# Substitutions in a minibinder against an Oenococcus oeni DUF3892 protein

An arginine on a β-strand marked this site on the DUF3892 domain-containing protein from Oenococcus oeni, with aromatic side chains and an acidic helix nearby. The starting design was a helical minibinder of 87 residues. All structures and changes in binding were computed, not measured.

Target sequence: MAKKKAKFKREIVAVKLFVDPKGNKRVVAVKLASPRVTKDYRISYRASAHDMDQEIKSDISYFYINPSNRKKANKVKVVSKKNPKKSYVLTKDSDSEIDNLLKLPHFQ

Starting binder: SEEEREAAIARLVVEATARLMRRFARKYGLDEGKVERIIRGLRRAARRTGEGSHELRARFLALLTKKQQKRFLQSVVAAEQRILAAQ

Predicted starting complex, target first:
């Protein structure tokens, strides 16, 4: 039986940062694009890193368009913490020292 | 305003999630009283700050097998996408 691809793909268009006491920037929530490709996709829904972790484990994929190379879509993963408010999102298999996810627009 | 629009979408998502929770409760014979208390909490959290909503969703998921959790979460995401597409 062929392996199933993720049933849903969700595009991240903005990130909410938490800066820890050491100054590390962590993505703790995201804004998601509308499924429609329109210039009004700013109508969005917020998802926390913890909720994203549960969904990724359920074959729901999250991605963003690399701001530094708009031809590239980067998948993300979640670092799960005992305190779910401290969970955060990273680019999956990032080769760069600075995570390109941090280059998306920020929101409060 | 954008904030008012985002809040309206969040309320629609909470109501869609509640309907799915009820459907799953009936389908899998879950304690409907417990599920209704979870739904009430979710609605309350959405009116204030959303704080505590992770715990309530986790509490509901704990009532399900892993296979049922996957079906539930995929159904929630599908509903969220339909709501966003309708805006």
């Amino acid at each position: 039986m062929a392996k199933k691809k993720a049933k849903f793909k969700r595009e991240i268009v903005a990130v909410k940062l938490f800066v820890d006491p050491k100054g590390n920037k962590r993505v703790v929530a995201v804004k998601l694009a509308s499924p429609r490709v329109t210039k009004d996709y700013r109508i969005s829904y917020r998802a926390s890193a913890h909720d994203m972790d549960q969904e990724i484990k359920s074959d729901i994929s999250y991605f963003y368009i690399n701001p530094s190379n708009r031809k590239k879509a980067n998948k993300v993963k979640v670092v799960s913490k005992k305190n779910p408010k401290k969970s955060y999102v990273l680019t999956k298999d990032s080769d760069s020292e600075i995570d390109n996810l941090l280059k998306l627009p920020h929101f409060q | 305003s954008e904030e008012e629009r985002e809040a309206a979408i969040a309320r629609l998502v909470v109501e869609a999630t509640a309907r799915l929770m009820r459907r799953f409760a009936r389908k899998y014979g879950l304690d409907e009283g417990k599920v209704e208390r979870i739904i009430r909490g979710l609605r309350r959290a959405a009116r204030r700050t959303g704080e505590g909503s992770h715990e309530l969703r986790a509490r509901f998921l704990a009532l399900l097998t892993k296979k049922q959790q996957k079906r539930f979460l995929q159904s929630v995401v599908a509903a969220e996408q339909r709501i966003l597409a309708a805006q």

The binder met the target mainly through helix 4, assisted by helices 1 and 3. Each variant was made from, and compared with, the working design, meaning the best one up to that point.

## Q74H

Adding Q74H was predicted to tighten binding. Like the glutamine, His74 in helix 4 lay against target Phe8 and Ile60 and hydrogen-bonded to the backbone of target Ser58. Elsewhere, binder Ile9 lost target Ile43 and binder Leu73 lost target Ser58. These contacts did not explain the gain. Q74H entered the working design.

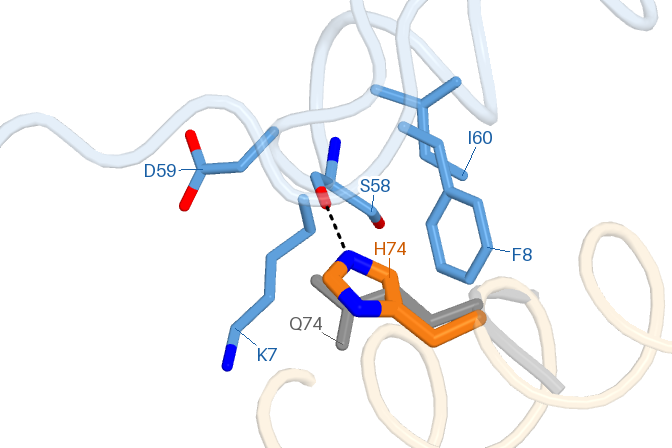
Q74H beside target Phe8, Ser58 and Ile60, with the old side chain gray, the new one orange and target residues blue. Dashes in these pictures mark polar contacts in a single prediction; a bond that most other predictions lack is treated as absent in the text.

## A58G

Predicted affinity with A58G did not depart from the working design. Binder Ala58 in helix 3 had only grazed target His50 and Gln54, and glycine grazed just Gln54. Binder Leu84 also lost target Ser44. The methyl group apparently contributed little, and alanine stayed.

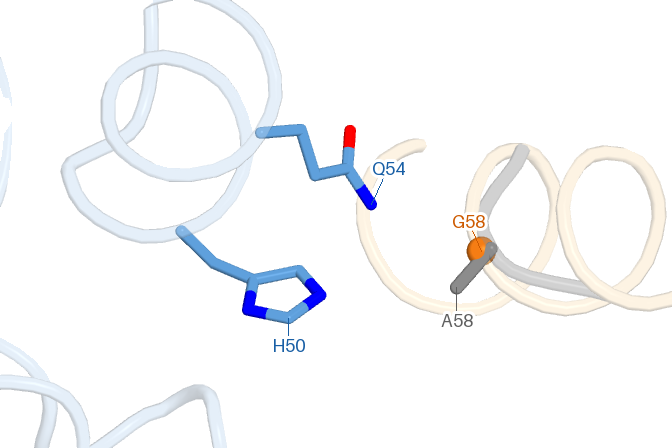
A58G with target His50 and Gln54.

## E80M

For the E80M variant, modelled binding strength shrank sharply. Binder Glu80 in helix 4 had formed a salt bridge with target Arg10 and rested against target Tyr45, close to the like-charged target Glu55. With methionine the binder could not be placed reliably, perhaps because Arg10 had lost its polar partner. Glutamate was retained.

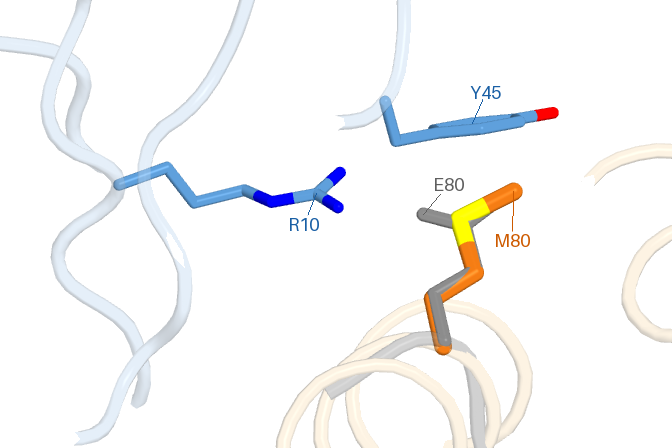
E80M laid onto the earlier design's pose, with target Arg10 and Tyr45.

## K70Q

Introduced into this binder, K70Q was a neutral change for predicted binding. Lys70 in helix 4 had touched target Ser58 and formed a salt bridge with target Asp59, whereas glutamine kept only Ser58. The ion pair seemed dispensable, as solvent-exposed ones often are. Lysine stayed.

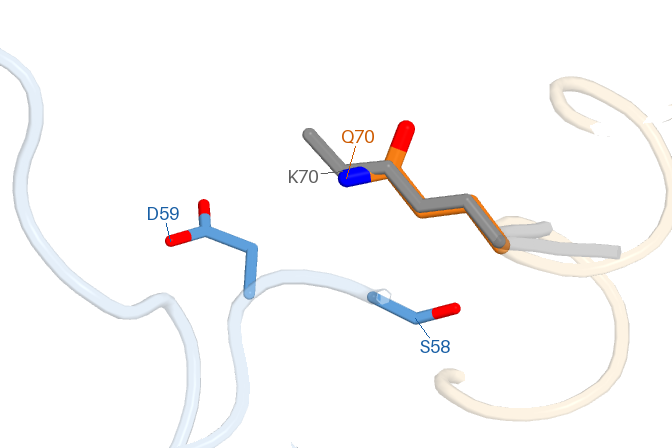
K70Q with target Ser58 and Asp59.

## A58E

A58E left computed affinity unchanged. Glutamate replaced the binder alanine's glancing contacts with a hydrogen bond to target His50, while binder Leu84 lost target Ser44. The new bond may only have repaid the cost of ordering a long, flexible side chain. The substitution was not kept.

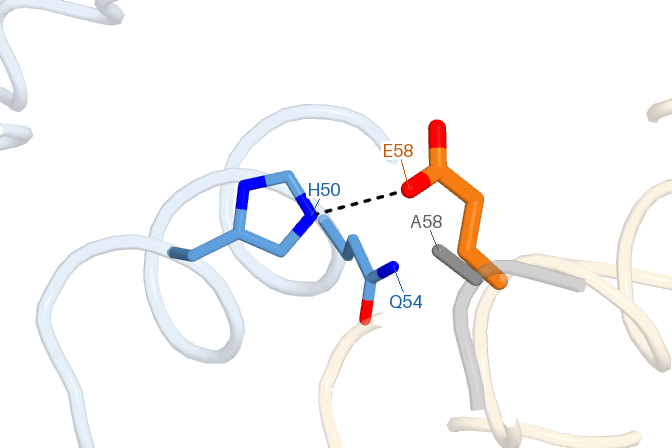
A58E with target His50 and Gln54.

## V13L

Variant V13L behaved as a weaker binder in the prediction. Valine and leucine at this helix 1 position both rested against target Tyr45, so the contacts offered no explanation. The longer leucine possibly fitted less well beside the ring. Valine was retained.

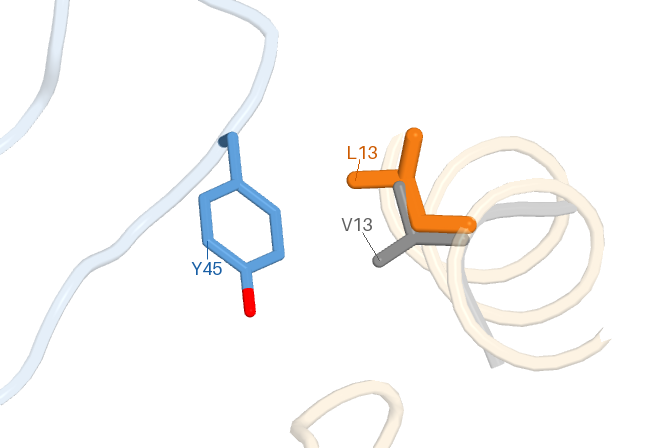
V13L with target Tyr45.

## H74W

Adding H74W was expected to make no difference to binding. Tryptophan preserved the histidine's contacts with target Phe8, Ile60 and the Ser58 backbone, and also reached target Lys7. Binder Glu51 gained a salt bridge with target Arg46. The position evidently had room for a larger ring without rewarding it, and histidine stayed.

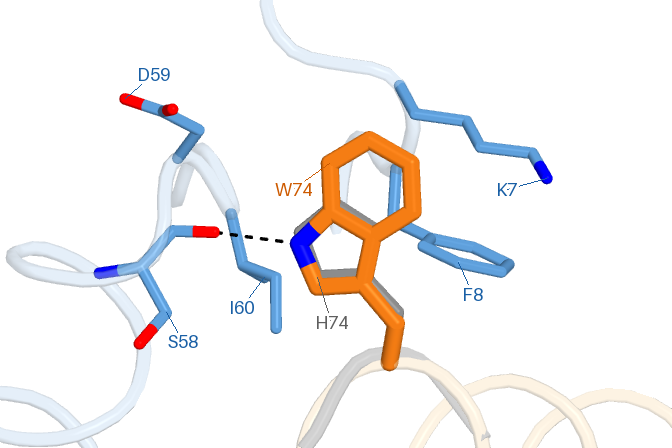
H74W with target Lys7, Phe8, Ser58 and Ile60.

## E80I

Predicted affinity with E80I fell far below the working design. The binder glutamate had paired with target Arg10 and leaned on target Tyr45, but isoleucine gave no trustworthy model of the complex. Like methionine, it offered Arg10 no good hydrogen-bond acceptor, a plausible shared cause. It was discarded.

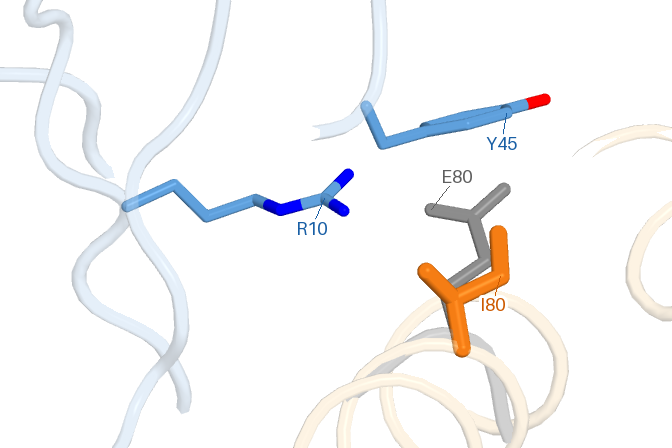
E80I laid onto the earlier design's pose, with target Arg10 and Tyr45.

## K27E

For the K27E variant, modelled binding strength persisted. Neither residue at this helix 1 position made lasting contact with the target, which probably explained why reversing the charge mattered little. Elsewhere, binder Lys70 came near the like-charged target Lys4. The working design kept Lys27.

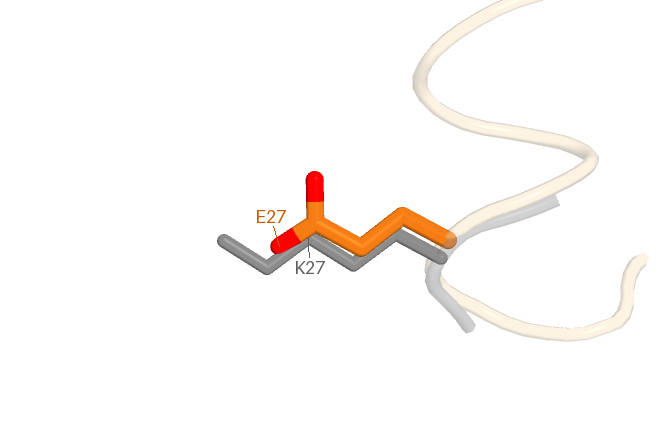
K27E, with no target residue close enough to draw.

## A58D

Introduced into this binder, A58D was an improvement for predicted binding. Where alanine had only brushed target His50 and Gln54, aspartate hydrogen-bonded to both and sat against His50, although binder Leu61 lost Gln54. The short side chain seemed well placed to span the pair, which glutamate had not done. A58D joined Q74H in the working design.

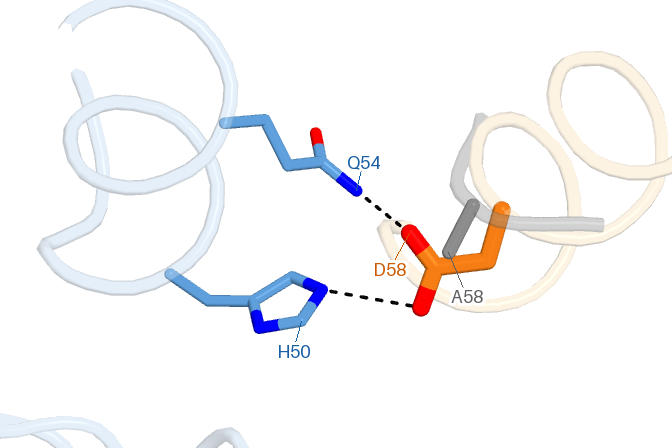
A58D with target His50 and Gln54.

## D58S

D58S kept computed affinity where it was. Serine still hydrogen-bonded to target His50 and Gln54, giving up the close packing against His50, while binder Leu61 regained Gln54. This suggested that bonding to both partners mattered more than a negative charge. Aspartate stayed.

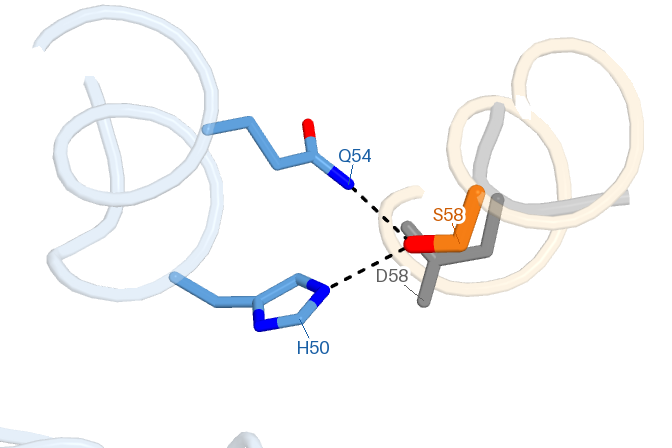
D58S with target His50 and Gln54.

## E80Q

Variant E80Q behaved as an improved binder in the prediction. Glutamine exchanged the salt bridge with target Arg10 for a hydrogen bond and still lay against target Tyr45, but no longer held a negative charge near target Glu55. The amide probably relieved that repulsion while satisfying Arg10, whereas methionine and isoleucine could only have removed the charge. The working design became Q74H/A58D/E80Q.

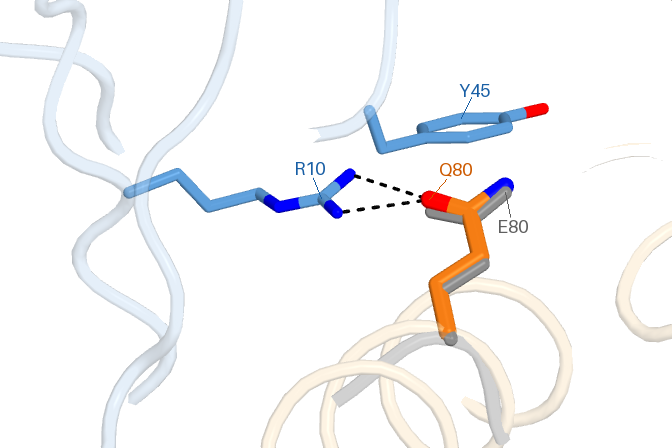
E80Q with target Arg10 and Tyr45.

## V77Y

Adding V77Y was predicted to make binding much weaker. Binder Val77 in helix 4 had nestled among target Phe8, Arg10, Glu55 and Ile60, but tyrosine touched only Ile60. Binder Arg57 also lost its salt bridge and backbone hydrogen bond to target Asp51, and binder Leu73 lost Glu55. The ring was probably too large for the hollow and disturbed its surroundings. Valine was retained.

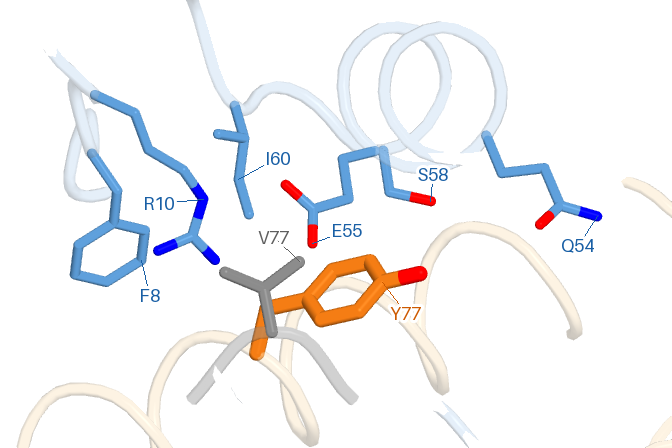
V77Y with target Phe8, Arg10, Glu55 and Ile60.

## K70R

Predicted affinity with K70R matched the working design. Although still positive, arginine lost the lysine's salt bridge with target Asp59 and touched only target Ser58. Binder Glu6 gained a hydrogen bond to target Ser44, and binder Leu73 lost target Glu55. As with glutamine, the ion pair appeared optional. Lysine stayed.

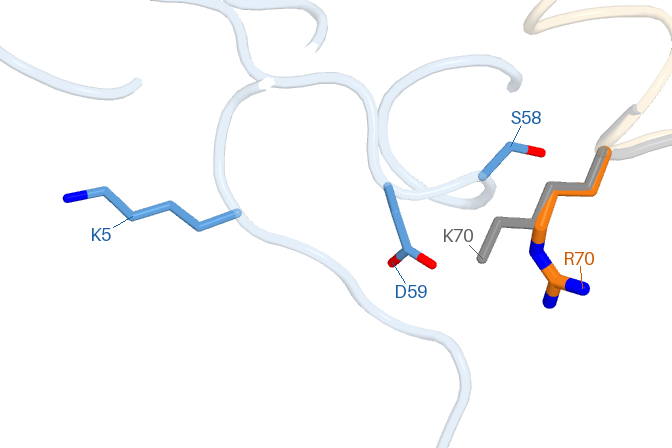
K70R with target Lys5, Ser58 and Asp59.

## R57A

For the R57A variant, modelled binding strength dropped steeply. Binder Arg57 in helix 3 had formed salt bridges with target Asp51 and Glu55, and hydrogen bonds to target Gln54 and the Asp51 backbone. Alanine held no stable contact, and the binder shifted. Its Glu6 lost target Lys31 and Arg46, its Val13 moved from target Tyr45 to Val37 and Tyr41, and its Ile9 met target Ile43. The arginine seemed to anchor the binder on the acidic helix and was retained.

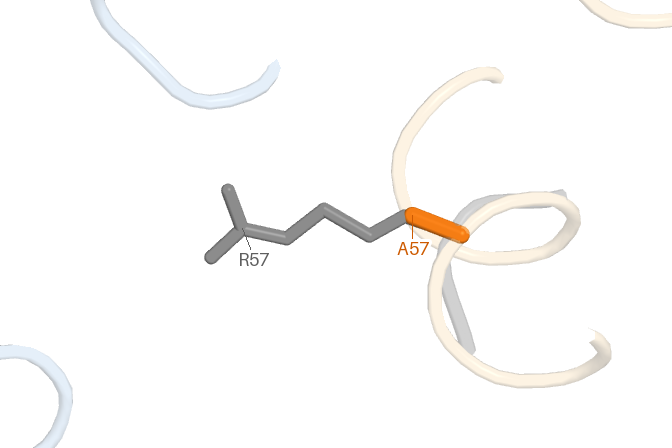
R57A with the old binder laid onto the new pose and no target residue close enough to draw.

## R71H

Introduced into this binder, R71H was neutral for predicted binding. Although the position lay in helix 4, neither arginine nor histidine engaged the target consistently, so there was presumably little to gain or lose. Arginine stayed.

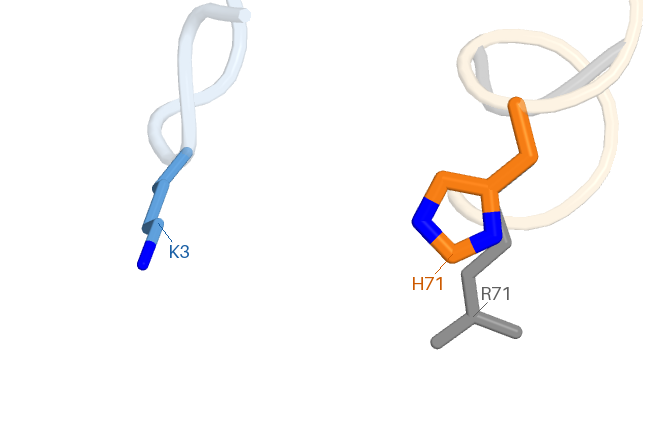
R71H with target Lys3.

## H74Q

H74Q left computed affinity about the same. The restored glutamine kept the hydrogen bond to the target Ser58 backbone but lost target Phe8 and Ile60. Binder Glu6 gained a hydrogen bond to target Ser44, binder Gln80 settled against target Arg10, and binder Leu73 traded target Glu55 for Ser58. Histidine's earlier advantage did not reappear, so it may have depended on the rest of the design. Histidine stayed.

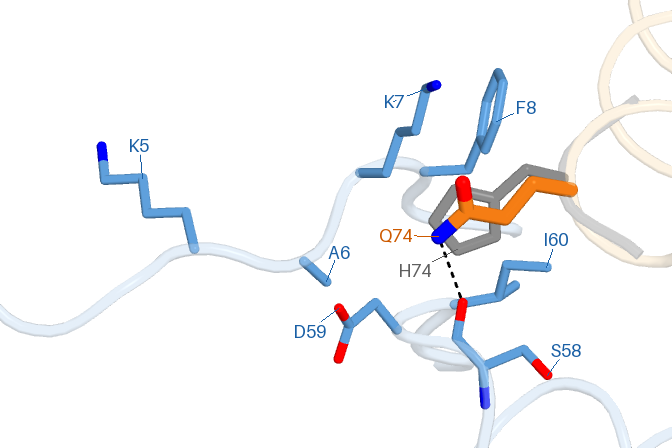
H74Q with target Phe8, Ser58 and Ile60.

## Q74H/A58D/E80Q

The best design overall carried Q74H/A58D/E80Q. It was predicted to bind far better than the start, with a confidently modelled interface.

Final binder: SEEEREAAIARLVVEATARLMRRFARKYGLDEGKVERIIRGLRRAARRTGEGSHELRDRFLALLTKKQQKRFLHSVVAAQQRILAAQ

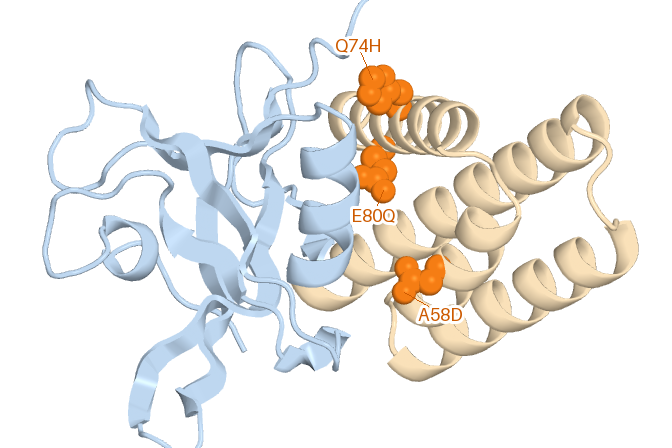
The final complex, with the target pale blue, the binder pale orange and side chains that differ from the start as orange spheres.

## What the target wanted

The predictions favored arginine at binder position 57, facing target Asp51 and Glu55, and a compact valine at 77, among target Phe8, Arg10, Glu55 and Ile60. At binder position 80 they favored a neutral amide that bonded to target Arg10 without repelling Glu55. Binder position 58 did best with a short polar side chain, aspartate or serine, reaching both target His50 and Gln54.

Binder position 74 accepted histidine, tryptophan or, in the final background, glutamine, each bonding to the target Ser58 backbone. Positions 27, 70 and 71 tolerated the substitutions tried. Binder Glu6, paired with target Lys31 and Arg46, and binder Leu84, against target Ser34, Ser44 and Tyr45, also formed part of the interface but were never varied.

The changes to avoid, by these predictions, were truncating binder Arg57, placing a bulky ring at 77, putting a hydrophobic side chain at 80 and, less severely, lengthening Val13 to leucine.